# Reshaping a nanobody against ribonuclease VapC

Target, bacterial ribonuclease VapC: MAVKHCLDSNVLVYAFSKAPRDAAKARVAREWIAREDWGVTVQVLQEFYVNAVRTPHELGHDDALAMIEEIAGSRPVGVIDLPLMRHALQLKNRYRIAYWDAAVIAGARRLGASVLVSEDLAHGQDYGGVRVLNPFSPA

Starting nanobody, numbered sequentially: EVQLVESGGGLVQAGGSLGLSCSASGLTVSKKSMGWYRQAPGKQREFVARIFSEGFLLYADTVKGRFTISRDNAKNTVYLQMNSLKPEDTAVYYCSSYNSGGGSYWGQGTLVTVSS

In silico complex, binder last:
Amino acid sequence: MAVKHCLDSNVLVYAFSKAPRDAAKARVAREWIAREDWGVTVQVLQEFYVNAVRTPHELGHDDALAMIEEIAGSRPVGVIDLPLMRHALQLKNRYRIAYWDAAVIAGARRLGASVLVSEDLAHGQDYGGVRVLNPFSPA
Amino acid sequence: EVQLVESGGGLVQAGGSLGLSCSASGLTVSKKSMGWYRQAPGKQREFVARIFSEGFLLYADTVKGRFTISRDNAKNTVYLQMNSLKPEDTAVYYCSSYNSGGGSYWGQGTLVTVSS
């Protein structure tokens, strides 16, 4: 089922940050998670788990597992397969971006999303019909 | 041994309020992600609300703005305050926690009936 937005893993990680400097970002991230017009790919969930449980975040396995399962039960989750990797390689070559960024964009496209919500790519940049929205730098 | 015991279910009129409790033993609610689920007759069990050990709250779309999950760490208890109840909220409500090694712990459930 198509959704307008794809969330990147950094949004999910910020929702659990306890660092005082991240308080505003955590609030924004939690507001995005509460919406119903977004999806993710398996790659996003994998990156979330790996980044969330290690230093400096050290989210417990239980919280990470719970978040993954609640997303999987309530939001579209795009699979990762060879056609998606091929699309990512084309995007990487065309836009000269890191592979994993290209893979997230390809995943967003597969979900039918026109917006990737992420801190890590240039706000407002369009990558083959997917525009990046940095939710932590709105103005 | 982990035990989760729900209480507070009952009959309530549409538009009313009801508070559920989940008393836990064998785990510490402040260190676990605790959730509420519900199952109506003939339907699959569905997510209602979750409180993560870090304090983040998550709600199903169908209950946002009406239900509030909370916990009392001193009593090792999780709560679900249900306001503006609808007949569609009629279900057996279950408290749950994920087991770190896979699977879930479940309580016995408490029945909530909302009459029109």

All structures and binding effects described here come from prediction, not measurement.

## Candidate 1

Problem: The binder's CDR2 Phe56 rests on target Phe16, Arg30 and Met67, while CDR3 Gly101 makes no lasting contact. Do p.Phe56Thr and p.Gly101Asp hurt binding?

Solution: No, they are predicted to help greatly, and this becomes the current lead. Thr56 keeps only target Phe16, and Asp101 grazes target Leu65. Binder Leu58 takes over target Arg30 and Met67, perhaps using room the ring vacates, though neither mutation is tested alone.

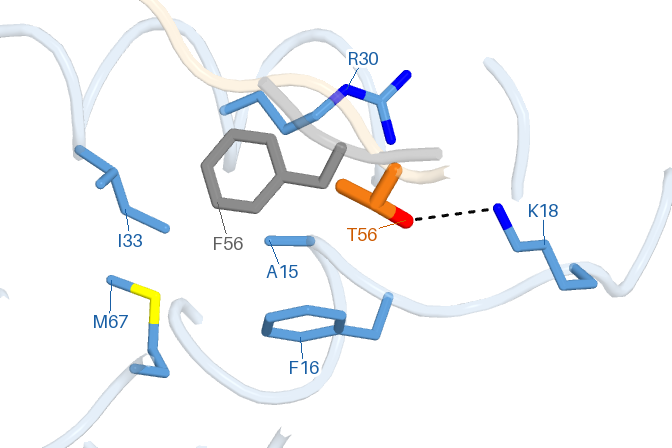
Mutation p.Phe56Thr is shown near target Phe16, Arg30 and Met67, with the old side chain gray, the new orange and target residues blue. These views use one predicted model apiece and draw its polar contacts as dashes; the text counts only contacts that most of the models share.

## Candidate 2

Problem: In CDR2, Glu54 touches target Lys18 and Leu59, and its backbone bonds to like-charged Asp63. Binder Leu57 grazes target Arg30, while Leu58 covers target Arg30 and Met67. True or false: p.Glu54Asn, p.Leu57Ile and p.Leu58Ile together would outperform the current lead.

Solution: True, predicted binding improves, and all three carry forward. Asn54 keeps the backbone bond and adds a hydrogen bond to target Phe16's backbone. Ile57 remains peripheral, and Ile58 trades target Met67 for Ile33. Removing charge repulsion may contribute.

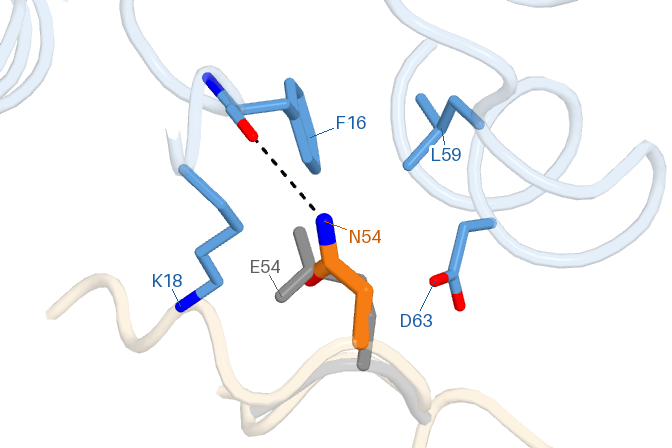
Mutation p.Glu54Asn appears with target Phe16, Lys18, Leu59 and Asp63.

## Candidate 3

Problem: In CDR3, Ser100 hydrogen-bonds to target His61 and Asp62, while Asp101 and Gly102 skim target Leu65. Are p.Ser100Phe, p.Asp101Phe and p.Gly102Ile a good or bad idea?

Solution: A bad idea; predicted binding drops sharply, so the lead stays. The complex cannot be modelled reliably, but three bulky hydrophobic residues plausibly suit this polar contact poorly.

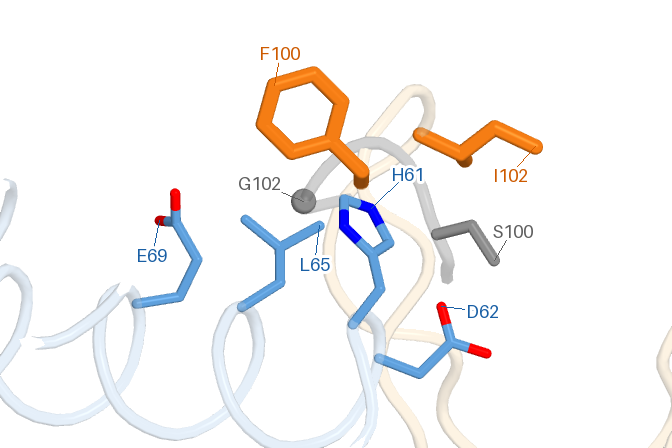
Mutations p.Ser100Phe and p.Gly102Ile appear with target His61, Asp62, Leu65 and Glu69.

## Candidate 4

Problem: CDR2 Ser53 hydrogen-bonds to target Asp63 through both backbone and side chain. CDR1 Ser33 brushes target Asp63 and Ala66, and CDR3 Gly102 brushes target Leu65 and Glu69. Could p.Ser33Gly, p.Ser53Pro and p.Gly102Met weaken the interaction?

Solution: Yes, a large loss is predicted, and the lead stands. Pro53 meets target Ala66, Gly33 only skims it, and Met102 has no stable contact. The binder shifts, breaking its Lys32 salt bridge to target Asp62. Proline can donate neither of serine's hydrogen bonds, a likely factor.

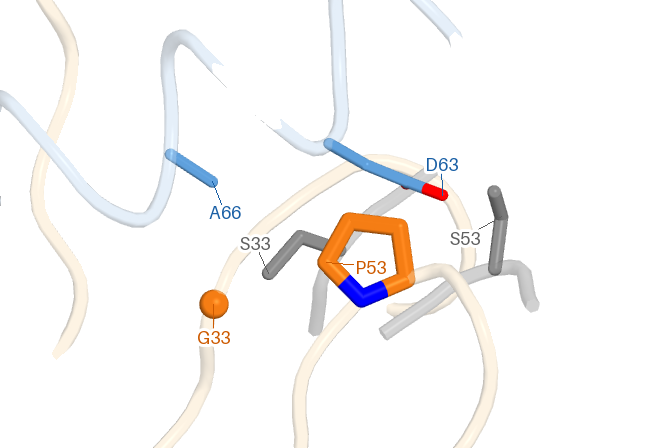
Mutations p.Ser53Pro and p.Ser33Gly appear with target Asp63 and Ala66.

## Candidate 5

Problem: Binder Ser53 holds target Asp63, Ile58 lies against target Arg30 and Ile33, and Gly102 is peripheral. True or false: with p.Ser53Pro, p.Ile58Phe and p.Gly102Pro, the binder falls short of the current lead.

Solution: True, it is predicted to bind far less well and is dropped. No dependable pose emerges to explain why, although proline again removes the hydrogen-bond donors at 53.

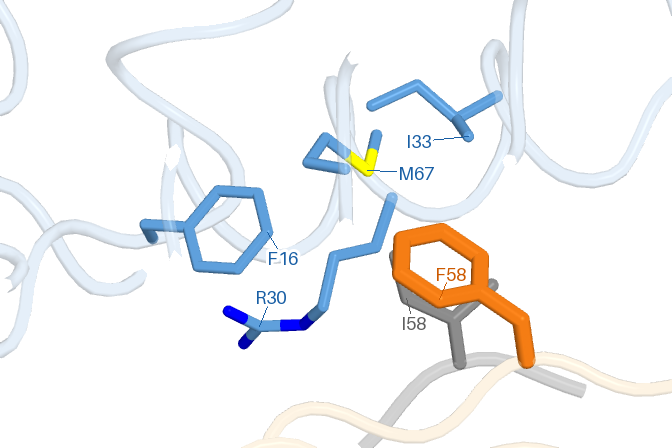
Mutation p.Ile58Phe appears with target Phe16, Arg30, Ile33 and Met67.

## Candidate 6

Problem: CDR2 Arg50 forms a salt bridge with target Glu70. Does p.Arg50Phe hurt binding?

Solution: Yes, it hurts predicted binding and is not kept. Phe50 leans on target Ala66, but the salt bridge disappears, as do hydrogen bonds from binder Tyr98 to target Glu70 and binder Asn54 to target Phe16. Hydrophobic contact apparently cannot replace the charge pairing.

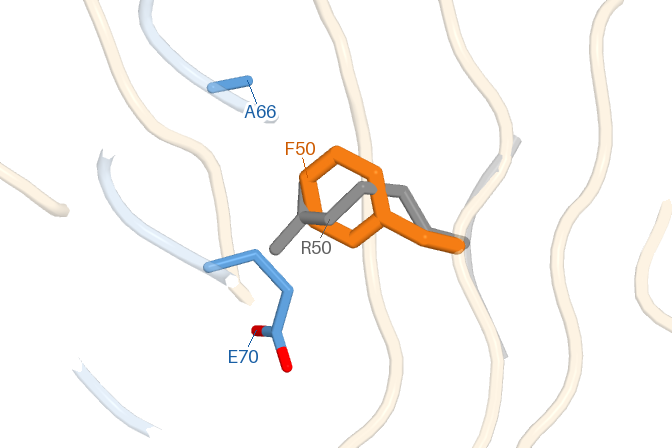
Mutation p.Arg50Phe appears with target Ala66 and Glu70.

## Candidate 7

Problem: CDR3 Tyr98 lies on target Ala66 and Glu69 and hydrogen-bonds to Glu70. True or false: p.Tyr98Lys would outperform the current lead.

Solution: False, it is predicted to underperform badly and is discarded. Lys98 retains only target Ala66, and binder Asn54 and Ser100 each lose a hydrogen bond. Even beside acidic residues, tyrosine's ring and hydroxyl seem more useful than a positive charge.

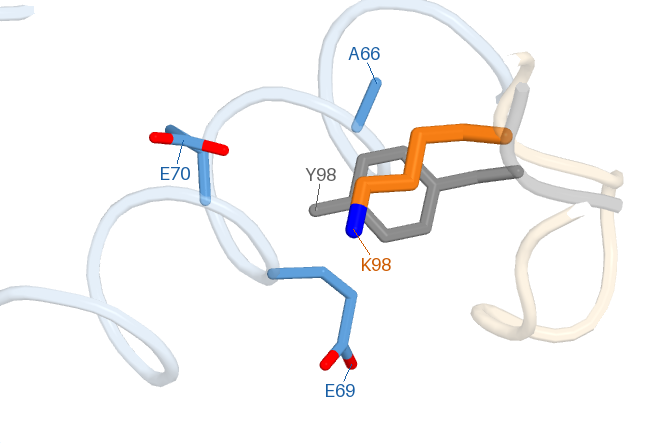
Mutation p.Tyr98Lys appears with target Ala66, Glu69 and Glu70.

## Candidate 8

Problem: CDR2 Gly55 grazes target Lys18, CDR3 Asn99 grazes target Leu65, and binder Ile58 contacts target Arg30 and Ile33. Are p.Gly55Ser, p.Ile58Leu and p.Asn99Arg a good or bad idea?

Solution: Neither, really. Predicted binding holds steady, and the lead is unchanged. Ser55 and Arg99 stay marginal, while Leu58 swaps target Ile33 for Met67, possibly an even trade.

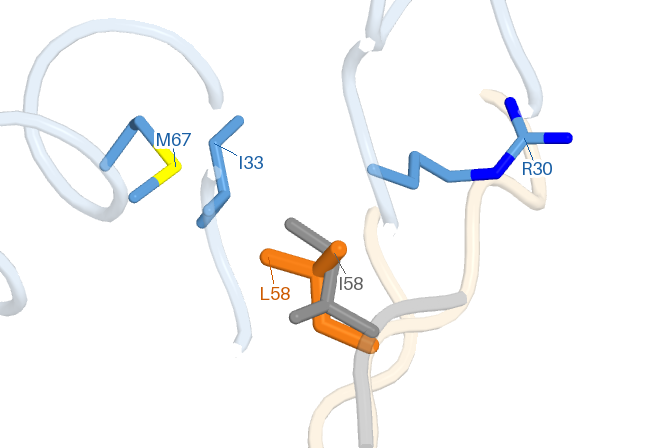
Mutation p.Ile58Leu appears with target Arg30, Ile33 and Met67.

## Candidate 9

Problem: Binder Ser53 bonds twice to target Asp63, and Gly102 skims target Leu65 and Glu69. Could p.Ser53Asp and p.Gly102Leu weaken the interaction?

Solution: Yes, they are expected to weaken it greatly, and neither is kept. Leu102 finds no steady partner. Asp53 retains only the backbone bond and puts negative charge beside target Asp63. That repulsion may explain why binder Lys32 and Arg50 both lose their salt bridges.

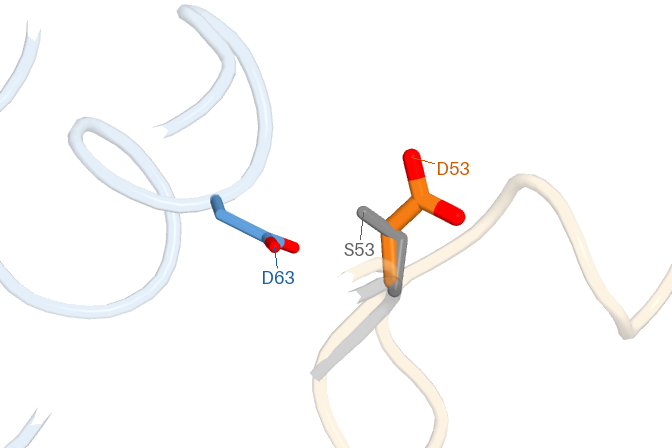
Mutation p.Ser53Asp appears with target Asp63.

## Candidate 10

Problem: Binder Ser33 brushes target Asp63 and Ala66, Ser53 bonds to that aspartate, and CDR2 Tyr59 grazes target Ala34. True or false: with p.Ser33Lys, p.Ser53Lys and p.Tyr59Phe, the binder falls short of the current lead.

Solution: True, predicted binding is far poorer, so the lead remains. The binder's placement is too uncertain to assign contacts. Two long lysines may crowd the site despite their complementary charge.

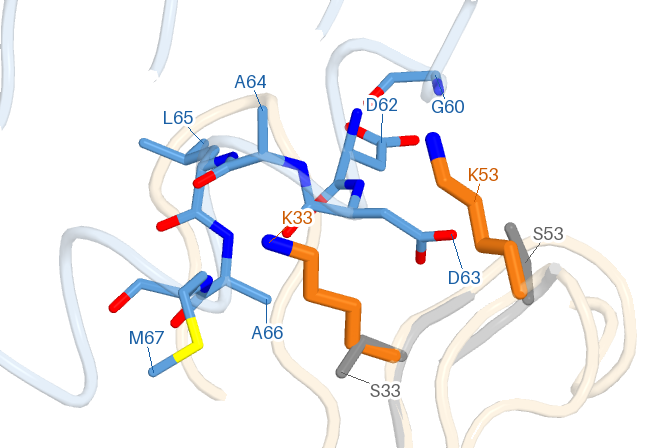
Mutations p.Ser33Lys and p.Ser53Lys are overlaid on the earlier design's pose near target Asp62, Asp63 and Ala66.

## Candidate 11

Problem: In CDR2, Asn54 hydrogen-bonds to target Phe16 and Asp63, Thr56 touches target Phe16, and Ile57 skims target Arg30. Do p.Asn54Lys, p.Thr56Leu and p.Ile57Leu hurt binding?

Solution: Yes, predicted binding suffers greatly, and they are dropped. Lys54 reaches target Glu58 and Leu59 but loses the Phe16 bond. Leu56 still meets target Phe16, Leu57 loses contact, and binder Ile58 leaves target Ile33. These losses may add up.

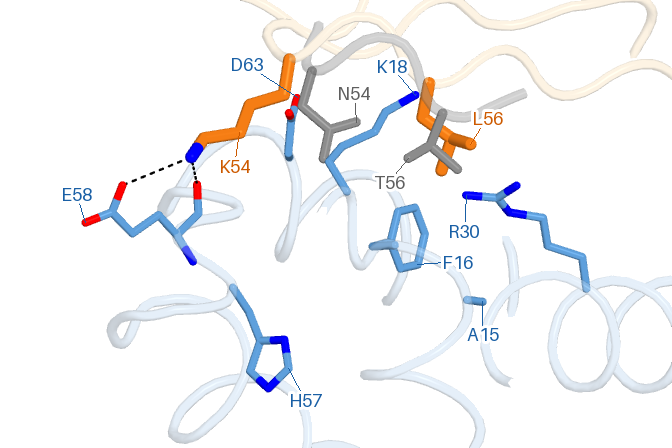
Mutations p.Asn54Lys and p.Thr56Leu appear with target Phe16, Glu58 and Asp63.

## Candidate 12

Problem: Binder Asn54 links target Phe16 and Asp63, while Ile57 and Asn99 brush target Arg30 and Leu65, respectively. Are p.Asn54Arg, p.Ile57Leu and p.Asn99Asp a good or bad idea?

Solution: A bad idea; computed binding drops, and the lead stays. Leu57 and Asp99 remain marginal. Arg54 gains hydrogen bonds to target Lys18, His57 and Glu58, which apparently fail to offset the lost bonds from binder Asn54 to target Phe16 and binder Tyr98 to target Glu70.

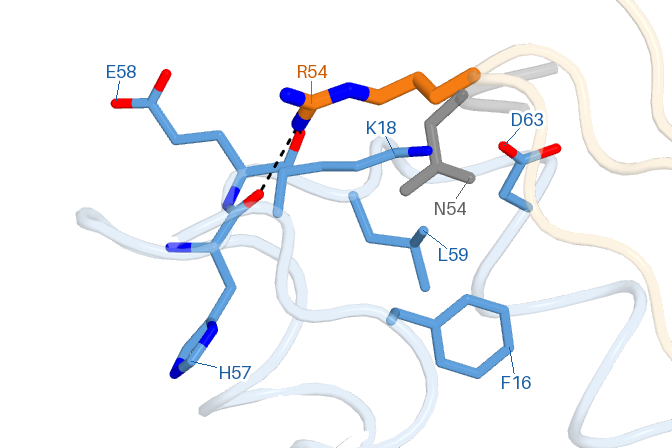
Mutation p.Asn54Arg appears with target Phe16, Lys18, His57 and Glu58.

## Candidate 13

Problem: CDR1 Met34 and CDR3 Ser104 make no lasting target contact, and CDR2 Tyr59 grazes target Ala34. Could p.Met34Ile, p.Tyr59Ile and p.Ser104Ala weaken the interaction?

Solution: Unlikely; they are predicted to strengthen it, and this becomes the current lead. The new residues engage the target no more than the old, so contacts do not explain the gain.

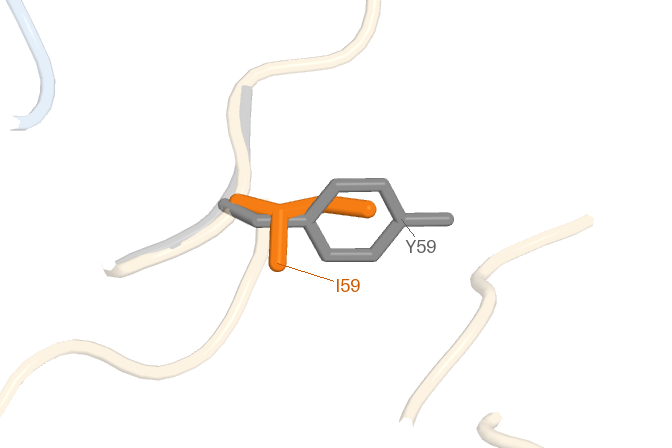
Mutation p.Tyr59Ile appears with no target residue near enough to draw.

## Candidate 14

Problem: CDR1 Lys32 forms a salt bridge with target Asp62. Binder Asn54 now bonds to target Phe16, Lys18 and Asp63, and Ile59 skims target Ala34. True or false: with p.Lys32Met, p.Asn54Lys and p.Ile59Ser, the binder falls short of the current lead.

Solution: True, it is predicted to bind less well and is set aside. Met32 touches target Asp62 without pairing charges, and Ser59 stays peripheral. Lys54 exchanges bonds to target Phe16 and Asp63 for one to Glu58's backbone. The lost polar contacts probably contribute.

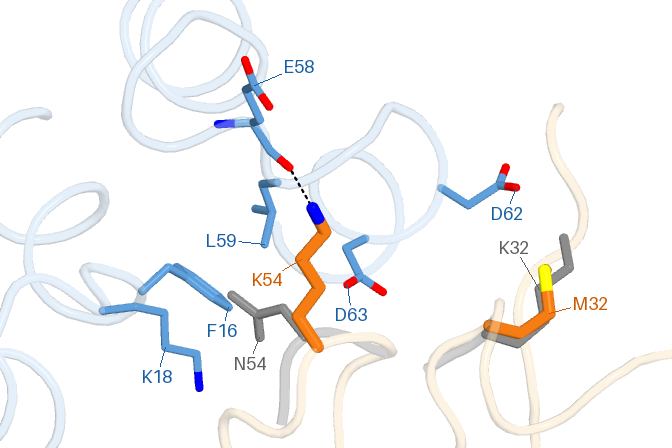
Mutations p.Asn54Lys and p.Lys32Met appear with target Phe16, Glu58, Asp62 and Asp63.

## Candidate 15

Problem: CDR2 Phe52 nestles among target Phe16, Asp63, Ala66 and Met67. Does p.Phe52Tyr hurt binding?

Solution: No, it helps predicted binding and is kept. Tyr52 preserves all four contacts. Binder Arg50 and Tyr98 now pack against target Glu70 as binder Phe47 leaves it, and framework Lys64 gains a salt bridge to target Glu31. The hydroxyl shows no target hydrogen bond, so its benefit may be indirect.

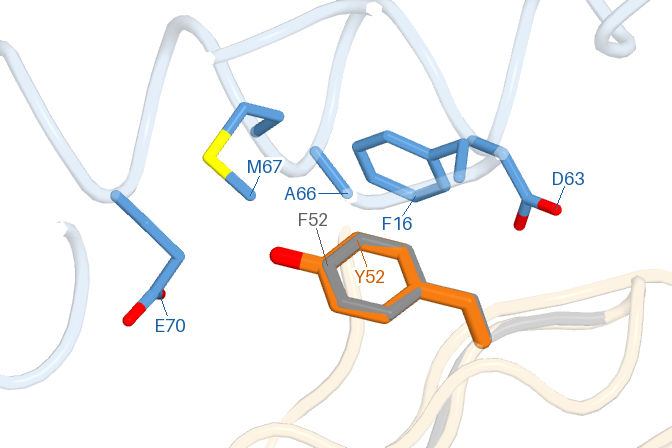
Mutation p.Phe52Tyr appears with target Phe16, Asp63, Ala66, Met67 and Glu70.

## What the predictions favor

Candidate 15 is the best design, with far better predicted binding than the start. It carries p.Met34Ile, p.Phe52Tyr, p.Glu54Asn, p.Phe56Thr, p.Leu57Ile, p.Leu58Ile, p.Tyr59Ile, p.Gly101Asp and p.Ser104Ala.

Final nanobody: EVQLVESGGGLVQAGGSLGLSCSASGLTVSKKSIGWYRQAPGKQREFVARIYSNGTIIIADTVKGRFTISRDNAKNTVYLQMNSLKPEDTAVYYCSSYNSDGGAYWGQGTLVTVSS

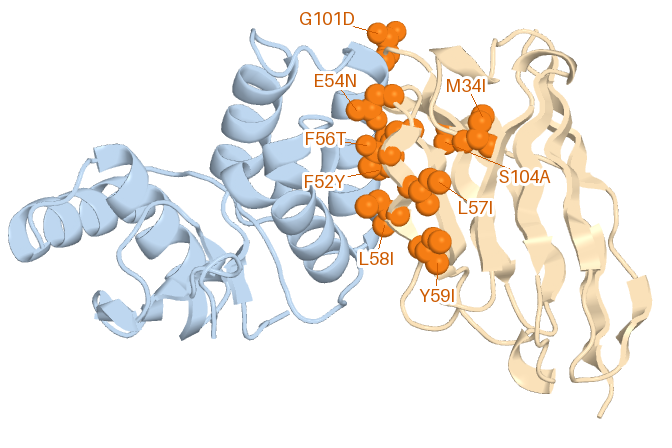
The final complex shows the target pale blue, the binder pale orange and changed side chains as orange spheres.

Along the target's acidic helix, the predictions favor precisely placed partners: binder Lys32 and Ser100 for target Asp62, small, polar Ser53 for target Asp63, and Tyr37, Arg50 and Tyr98 for target Glu70. Around target Phe16, they favor tyrosine at binder position 52. Combined mutations also support neutral asparagine at 54, compact threonine at 56 and a branched aliphatic residue at 58.

They disfavor trading away the polar contacts of binder Arg50 or Tyr98. With less certainty about individual causes, they also argue against proline or charge at 53, long charged residues at 54, and clustered hydrophobic bulk at 100 to 102.